Side-chain replacements in a minibinder against a PDZ domain-containing protein

Our target is a PDZ domain-containing protein from unclassified Rotaria.

Target sequence: MSSWGVDPPEELQKWVEEHYVSSAVDENINLTYTNDDIRLCTMQRAIPQQKIGVQFHYFPPERFHYFKLTEDLASSLAHRAGLKPYDRIIFYNGINVESDTKYQFSELFKTSRNLPVQVLVCSPATYEHYKANNKRFHYDLPTIQRLKPVYATSSNDYTSKY

Starting minibinder: LSDKPLGEQRFTEDEMVWLLGRAFRIYERMRRGRASPRSARFAYEVFEMVDENDEVLAALEAADRAGRLPADLRELARAVAEAQRRQ

Predicted complex (target, then binder):
């Protein structure tokens, strides 16, 4: 099987191998399903500008929203609330966002920036399992782990860091 | 090339096509549960680059209009453009 009609520059291929293939990073993007990993996480911000410690992303081929966490995770609201890197975002503040575009989700987040941030998320493996088996996410699924809300300590602890 | 993430570097049109082609093949394996975590990270970063960078998306669309994209990549490029600019 040939490549898609483009021979890569040798430098690009070597660079990709050095930074992605040879990395010792043990990433938690395990797509093997064993049981549901679905979490309801609640983060109570102290002020509207407070960052929760995530980057919001969109994966166009499968049209889902997901997180990446910042590299300095230990004290962030997101980490303390139980969010994990690459979690798929299913509900945001009670609204199913699975069919929202990136723009629609961004607008929803802007309009609720003074409210608590509550998300229903699932692992990559759980998401793939539900899609492959035509299963739907519902807010009342018995397998949802309903985690305790976490609160900001002070604005100095979060607004200056993340 | 530098130590910067993919999304902070500039690539030629040919380089972008190669990156997307490789990411698409990894994505196909991801759908079947057969991609390694390291290869999945690469694919996520490539699709982030396209999603987060109007210049990359525009270059991809221009290559599509010029007939320089393989059929599989053209379908993906159009799906990404549709998802990003319907609003």

Every structure and every change in binding that follows is a prediction, with no measurement behind it.

1. We begin with Arg41Tyr, in the binder's second helix, where the arginine lies against target Tyr20 and forms a salt bridge with target Glu27. Computationally, this design binds far less favorably than the parent, meaning the best design so far. It has no reliable placement on the target, so we cannot read new contacts. Perhaps a rigid, neutral ring cannot stand in for a flexible, charged chain here. We keep Arg41.

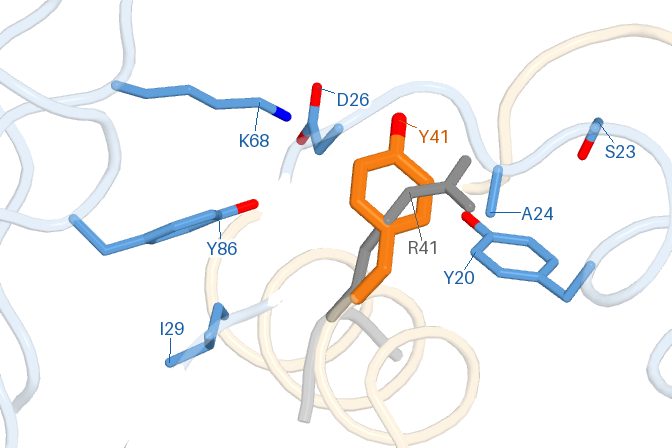
Arg41Tyr, with the old side chain in gray, the new one in orange and target residues, including Tyr20, Asp26 and Ile29, in blue. The close-ups each come from a single predicted structure, whose polar contacts are dashed; the description keeps to bonds found in a majority of the models.

2. Next comes Tyr27Thr, in the binder's first helix, where the tyrosine rests against target Phe59, Pro61 and Glu62. Set against the parent, this design has superior predicted binding. Threonine still reaches target Phe59 and Pro61, while binder Met30 now meets target Phe59 and binder Arg31 hydrogen-bonds to the backbone of target Pro61. The smaller side chain may let its neighbors settle closer. This becomes the parent.

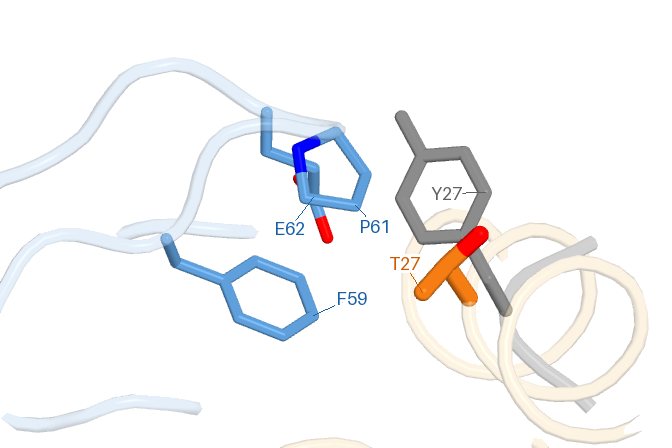
Tyr27Thr beside target Phe59, Pro61 and Glu62.

3. Now take Leu6Ile + Gly21Arg + Leu60Phe. In the binder, Leu6 of the opening loop touches target Trp15, Gly21 of the first helix grazes target Trp4, and Leu60 of the third helix has no lasting partner. For predicted binding, the combination is beneficial. Ile6 spans target Trp15 and Tyr20, Arg21 only brushes target Gly5, and Phe60 makes no consistent contact in this model. Better nonpolar packing may contribute, but this design alone cannot assign the credit. All three replacements carry forward.

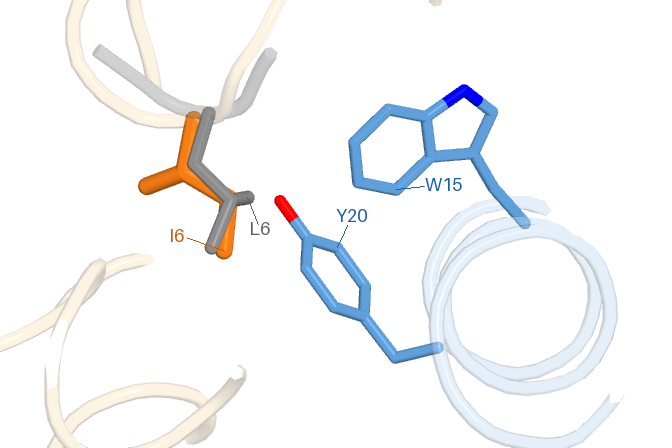
Leu6Ile beside target Trp15 and Tyr20.

4. We change the binder's loops with Asp3Gln + Pro5Val + Ala35Gln. Asp3 hydrogen-bonds to target His19, while Pro5 and Ala35 lightly touch target Tyr20 and Leu31, respectively. The predicted outcome for binding is a large decline. None of the new residues holds on to the target, and binder Leu1 and Ser2 release target Trp15. Losing the aspartate's bond or the proline's stiffness could loosen the opening loop, though we cannot separate the causes. The parent stays.

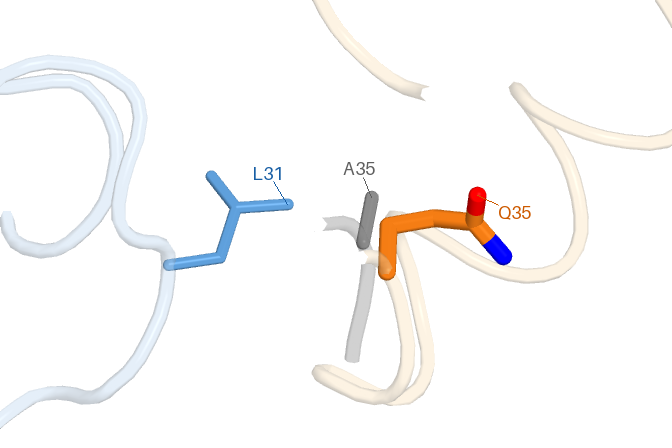
Ala35Gln beside target Leu31.

5. Arg85Met alters the binder's fourth helix, where the arginine has a backbone hydrogen bond with target Thr101. Computationally, the binder carrying it binds more favorably than the parent. Methionine itself finds no regular partner. Elsewhere, binder Phe24 gains target Pro61, and binder Asp51 and Leu57 gain target Tyr58, while other contacts lapse, including the bond from binder Glu52 to target His57. The benefit may therefore come from an indirect resettling of the interface. We carry Met85 forward.

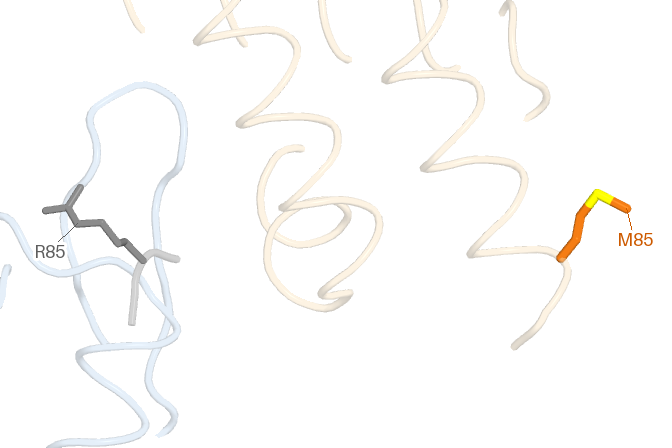
Arg85Met, with the old binder laid onto the new pose and no target residue near enough to draw.

6. Consider Ser2Tyr + Phe11Met + Gly33Leu, all in binder loops. Ser2 makes a backbone hydrogen bond to target Trp15, Phe11 leans on target Leu12, and Gly33 skims target Leu31. Against the parent, modelled binding is far inferior. The binder adopts a different pose, with Tyr2 and Met11 disengaged and Leu33 just reaching target Leu12. Lost aromatic packing or lost glycine flexibility might be responsible, but no replacement is isolated. We keep none.

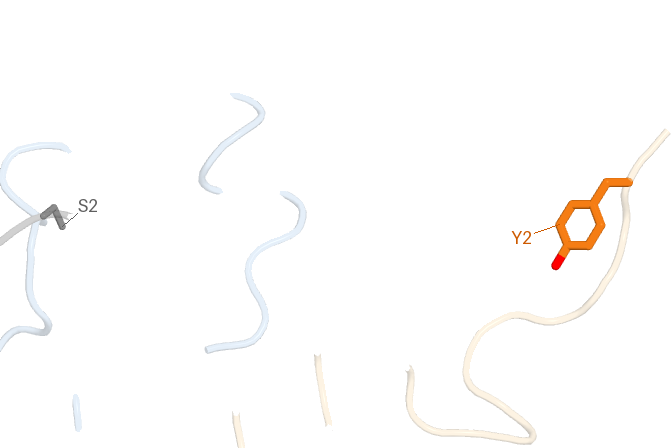
Ser2Tyr, with the old binder laid onto the new pose and no target residue within drawing range.

7. Asp54Tyr sits in the binder's third helix, where the aspartate has only a glancing contact with target Lys102. For predicted binding, the replacement is inconsequential. The tyrosine makes a similarly faint contact with target Tyr103. This position probably lies too far out on the rim for either charge or ring to matter much, and Asp54 stays.

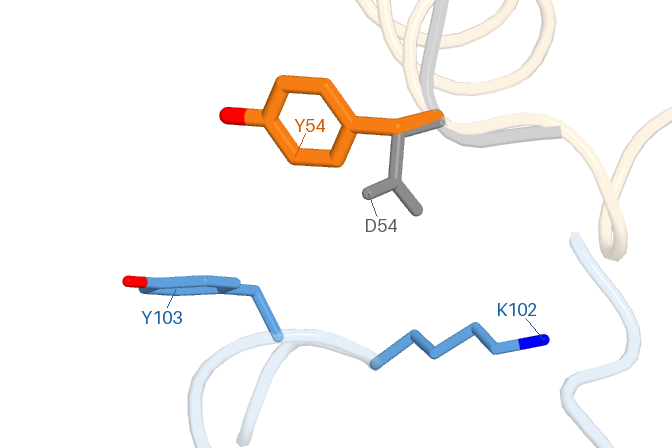
Asp54Tyr beside target Lys102 and Tyr103.

8. The binder now receives Ser2Gln + Ile6Met + Arg38Trp. Ser2 has its backbone bond to target Trp15, and Ile6 touches target Trp15 and Tyr20. Arg38, in the second helix, lies along target Tyr20 and Val21 and hydrogen-bonds to the latter's backbone. The computed outcome for binding is essentially no change. Gln2 and Met6 preserve the old contacts, while Trp38 keeps the packing without the bond. New contact between binder Ala40 and target Ile29 may help compensate. The parent is retained.

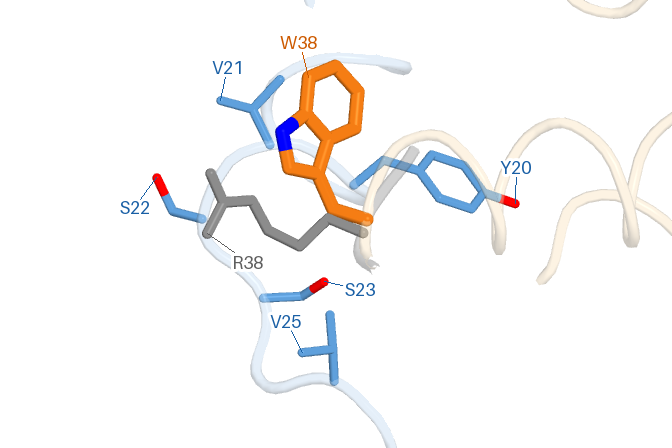
Arg38Trp among target Tyr20, Val21, Ser22, Ser23 and Val25.

9. Next is Ser2Tyr + Glu15Leu + Trp18Ile. Binder Ser2 bonds to target Trp15; in the binder's first helix, Glu15 touches target Leu12, and Trp18 covers target Leu12, Gln13 and Val16. Computationally, this design binds much less favorably than the parent. The pose shifts. Tyr2 rests against target Trp15 and His19 without the backbone bond, Leu15 makes only faint contacts, and Ile18 still reaches the tryptophan's partners. Binder Ile6 also loses target Trp15, and binder Leu19 loses target Leu12. Together the replacements seem to disturb the fit along this target helix, and we discard them.

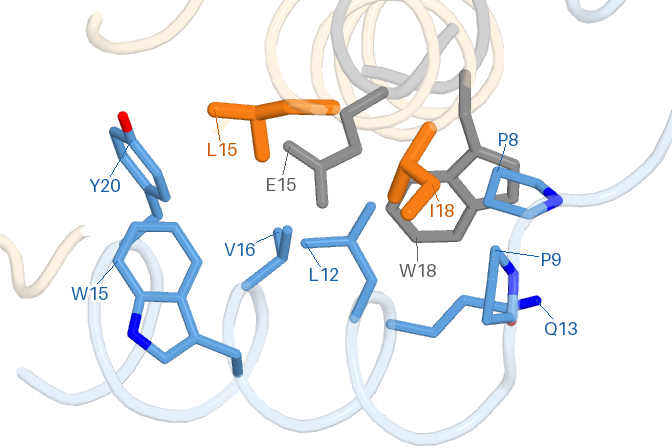
Trp18Ile + Glu15Leu near target residues including Leu12, Gln13, Trp15 and Val16.

10. Phe42Leu replaces a ring in the binder's second helix that sits against target Val16 and Tyr20. Set beside the parent, the design is indistinguishable in predicted binding. Leucine keeps target Tyr20 and gives up Val16, which suggests that a smaller hydrophobic side chain does enough here. We stay with Phe42.

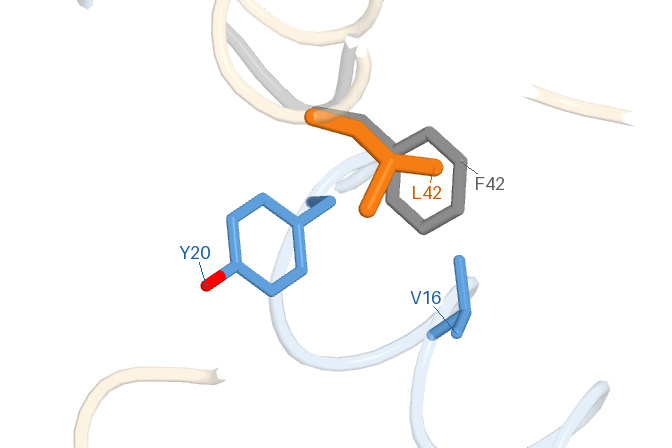
Phe42Leu beside target Val16 and Tyr20.

11. Ser2Val changes only the binder loop residue that bonds to target Trp15. For modelled binding, it makes no appreciable difference. Valine forms the same hydrogen bond, and because that bond uses the backbone, the serine hydroxyl appears dispensable. The parent keeps Ser2.

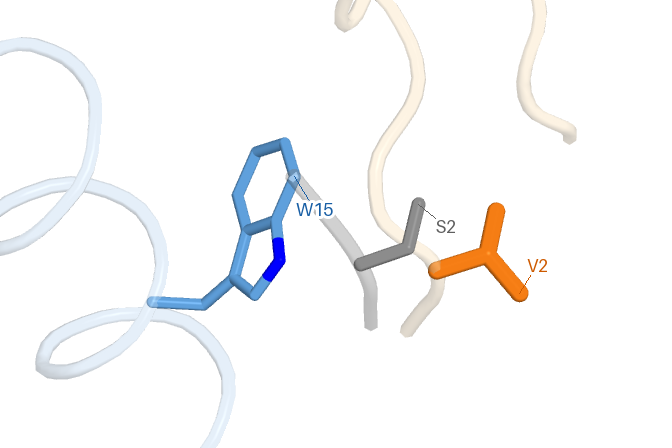
Ser2Val beside target Trp15.

12. We turn to Lys4Arg + Trp18Tyr + Val46Leu. In the binder, loop residue Lys4 brushes target Trp15, Trp18 covers target Leu12, Gln13 and Val16, and Val46 of the second helix has no persistent target contact. The predicted outcome is no real change in binding. Arg4 stays peripheral, Leu46 stays unengaged, and Tyr18 covers target Pro8, Leu12 and Gln13. Binder Arg22 gains a salt bridge to target Glu17 as binder Asp51 loses its bridge to target Lys102. Another aromatic seems acceptable at position 18, though gains and losses may be cancelling. The parent stands.

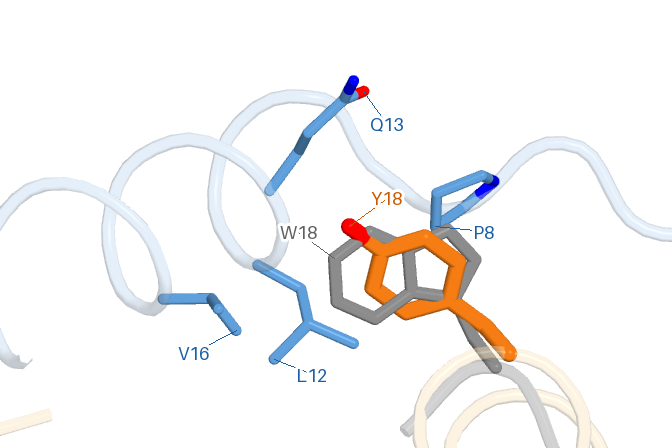
Trp18Tyr among target Pro8, Leu12, Gln13 and Val16.

13. Here is Lys4Arg alone, at the binder lysine that grazes target Trp15. Computationally, this design binds comparably to the parent. Arginine touches that tryptophan just as lightly, and binder Arg31 loses its bond to the backbone of target Pro61 without evident cost. Exchanging positive side chains at the edge of the site probably alters little. We keep Lys4.

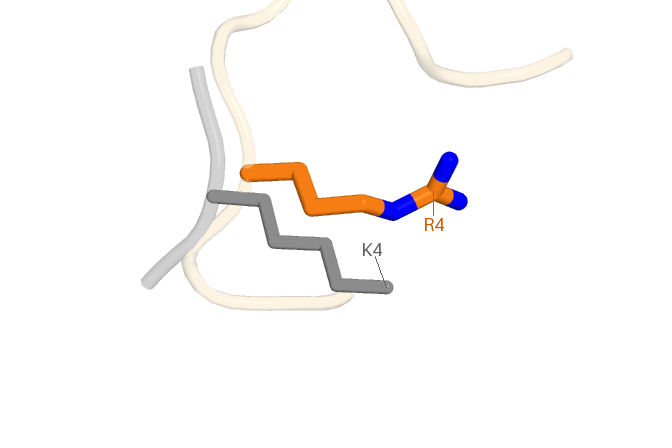
Lys4Arg, with no target residue close enough to draw.

14. Now consider Leu1Pro + Glu45Asp + Asp64Leu. At the binder's tip, Leu1 touches target Leu12 and Trp15; Glu45 in its second helix hydrogen-bonds to target Tyr20; and Asp64 in its third forms a salt bridge with target Arg63. Compared with the parent, predicted binding is inferior. Pro1 meets target Glu11 and Trp15, Asp45 keeps its bond and adds a salt bridge to target Lys68, and Leu64 has no stable partner. Losing the charge pair with target Arg63 is a plausible cause, but binder Asp51 also loses contacts, and the blame remains shared. None carries forward.

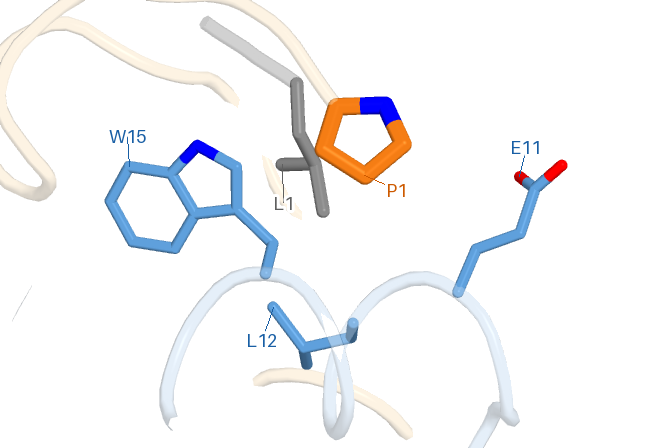
Leu1Pro beside target Glu11, Leu12 and Trp15.

15. Glu48Lys + Glu52Arg + Leu57Ile spans the binder's second and third helices. Glu48 touches target His57, hydrogen-bonds to target Tyr66 and pairs with target Lys68. Glu52 skims target Lys102, and Leu57 nestles against target Tyr58, Pro60 and Lys102. For predicted binding, the combination is very harmful. No trustworthy pose emerges, so the new contacts are unknown. Reversing negative charges beside target lysines probably brings repulsion, although the isoleucine could also contribute. The parent is unchanged.

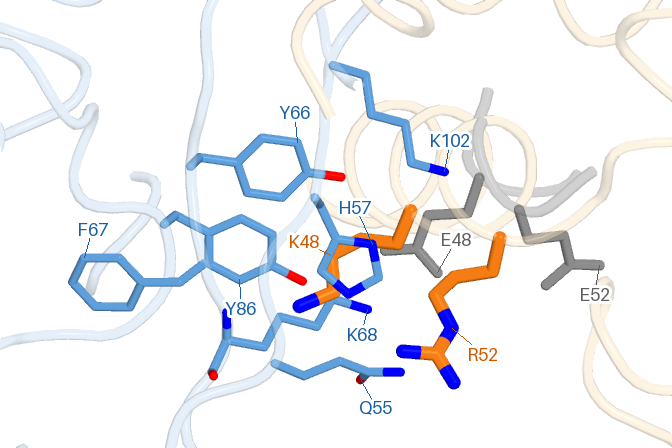
Glu48Lys + Glu52Arg laid onto the earlier design's pose, near target residues including His57, Tyr66, Lys68 and Lys102.

16. Phe60Leu restores the starting residue in the binder's third helix, where the phenylalanine now lies against target Pro60 and Pro61. The computed outcome for binding is a steep decline. Leucine does not maintain those contacts; binder Phe24 also loses target Pro61, and binder Asp51 loses target Tyr58 and Pro60, despite some new contacts elsewhere. Aromatic faces stack well on proline rings, and leucine probably lacks the reach and flat surface to do that job. This replacement isolates the value of Phe60 in the present parent, and we keep it.

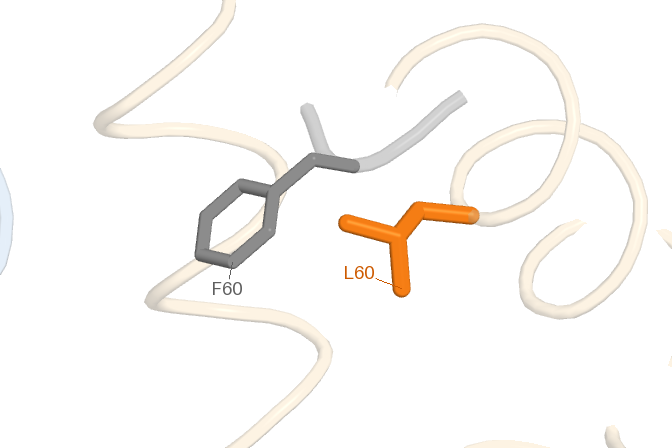
Phe60Leu, with the old binder laid onto the new pose and no target residue near enough to show.

The best design overall is design 5, which carries Leu6Ile + Gly21Arg + Tyr27Thr + Leu60Phe + Arg85Met. Its predicted binding is far better than that of the starting binder, and its interface is modelled with confidence.

Final sequence: LSDKPIGEQRFTEDEMVWLLRRAFRITERMRRGRASPRSARFAYEVFEMVDENDEVLAAFEAADRAGRLPADLRELARAVAEAQMRQ

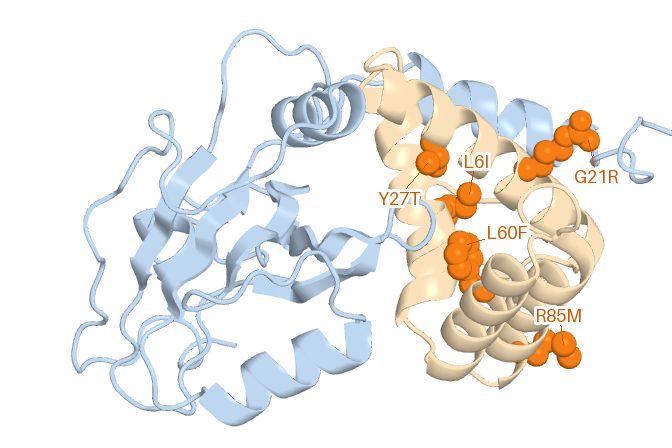
The whole final complex, with the target in pale blue, the binder in pale orange and side chains that differ from the start as orange spheres.

So what does this target want? Around target Phe59, Pro60 and Pro61, the predictions favor an aromatic ring at binder position 60 and a small side chain, threonine over tyrosine, at 27. They also favor methionine over arginine at 85, which no direct contact explains. Binder Tyr44 and Phe47 meet target Phe59 too, though neither is tested by replacement.

Along the target helix from Leu12 to Tyr20, the favored designs offer nonpolar surface from binder Leu1, Ile6, Phe11, Trp18, Leu19 and Phe42, with a backbone hydrogen bond from position 2. There is some latitude in the binder: valine at 2, arginine at 4 and leucine at 42 are each tolerated, as is tyrosine at 18 alongside other replacements. Among charged residues, the predictions favor keeping binder Arg41 by target Tyr20 and, on the weaker evidence of combined replacements, acids at binder 48 and 64 facing target Lys68 and Arg63.

The predictions argue against tyrosine at binder position 41 and leucine at 60. They also disfavor combinations that put positive charges at 48 and 52, or that loosen the opening loop's hold on target Trp15, including both that place tyrosine at position 2.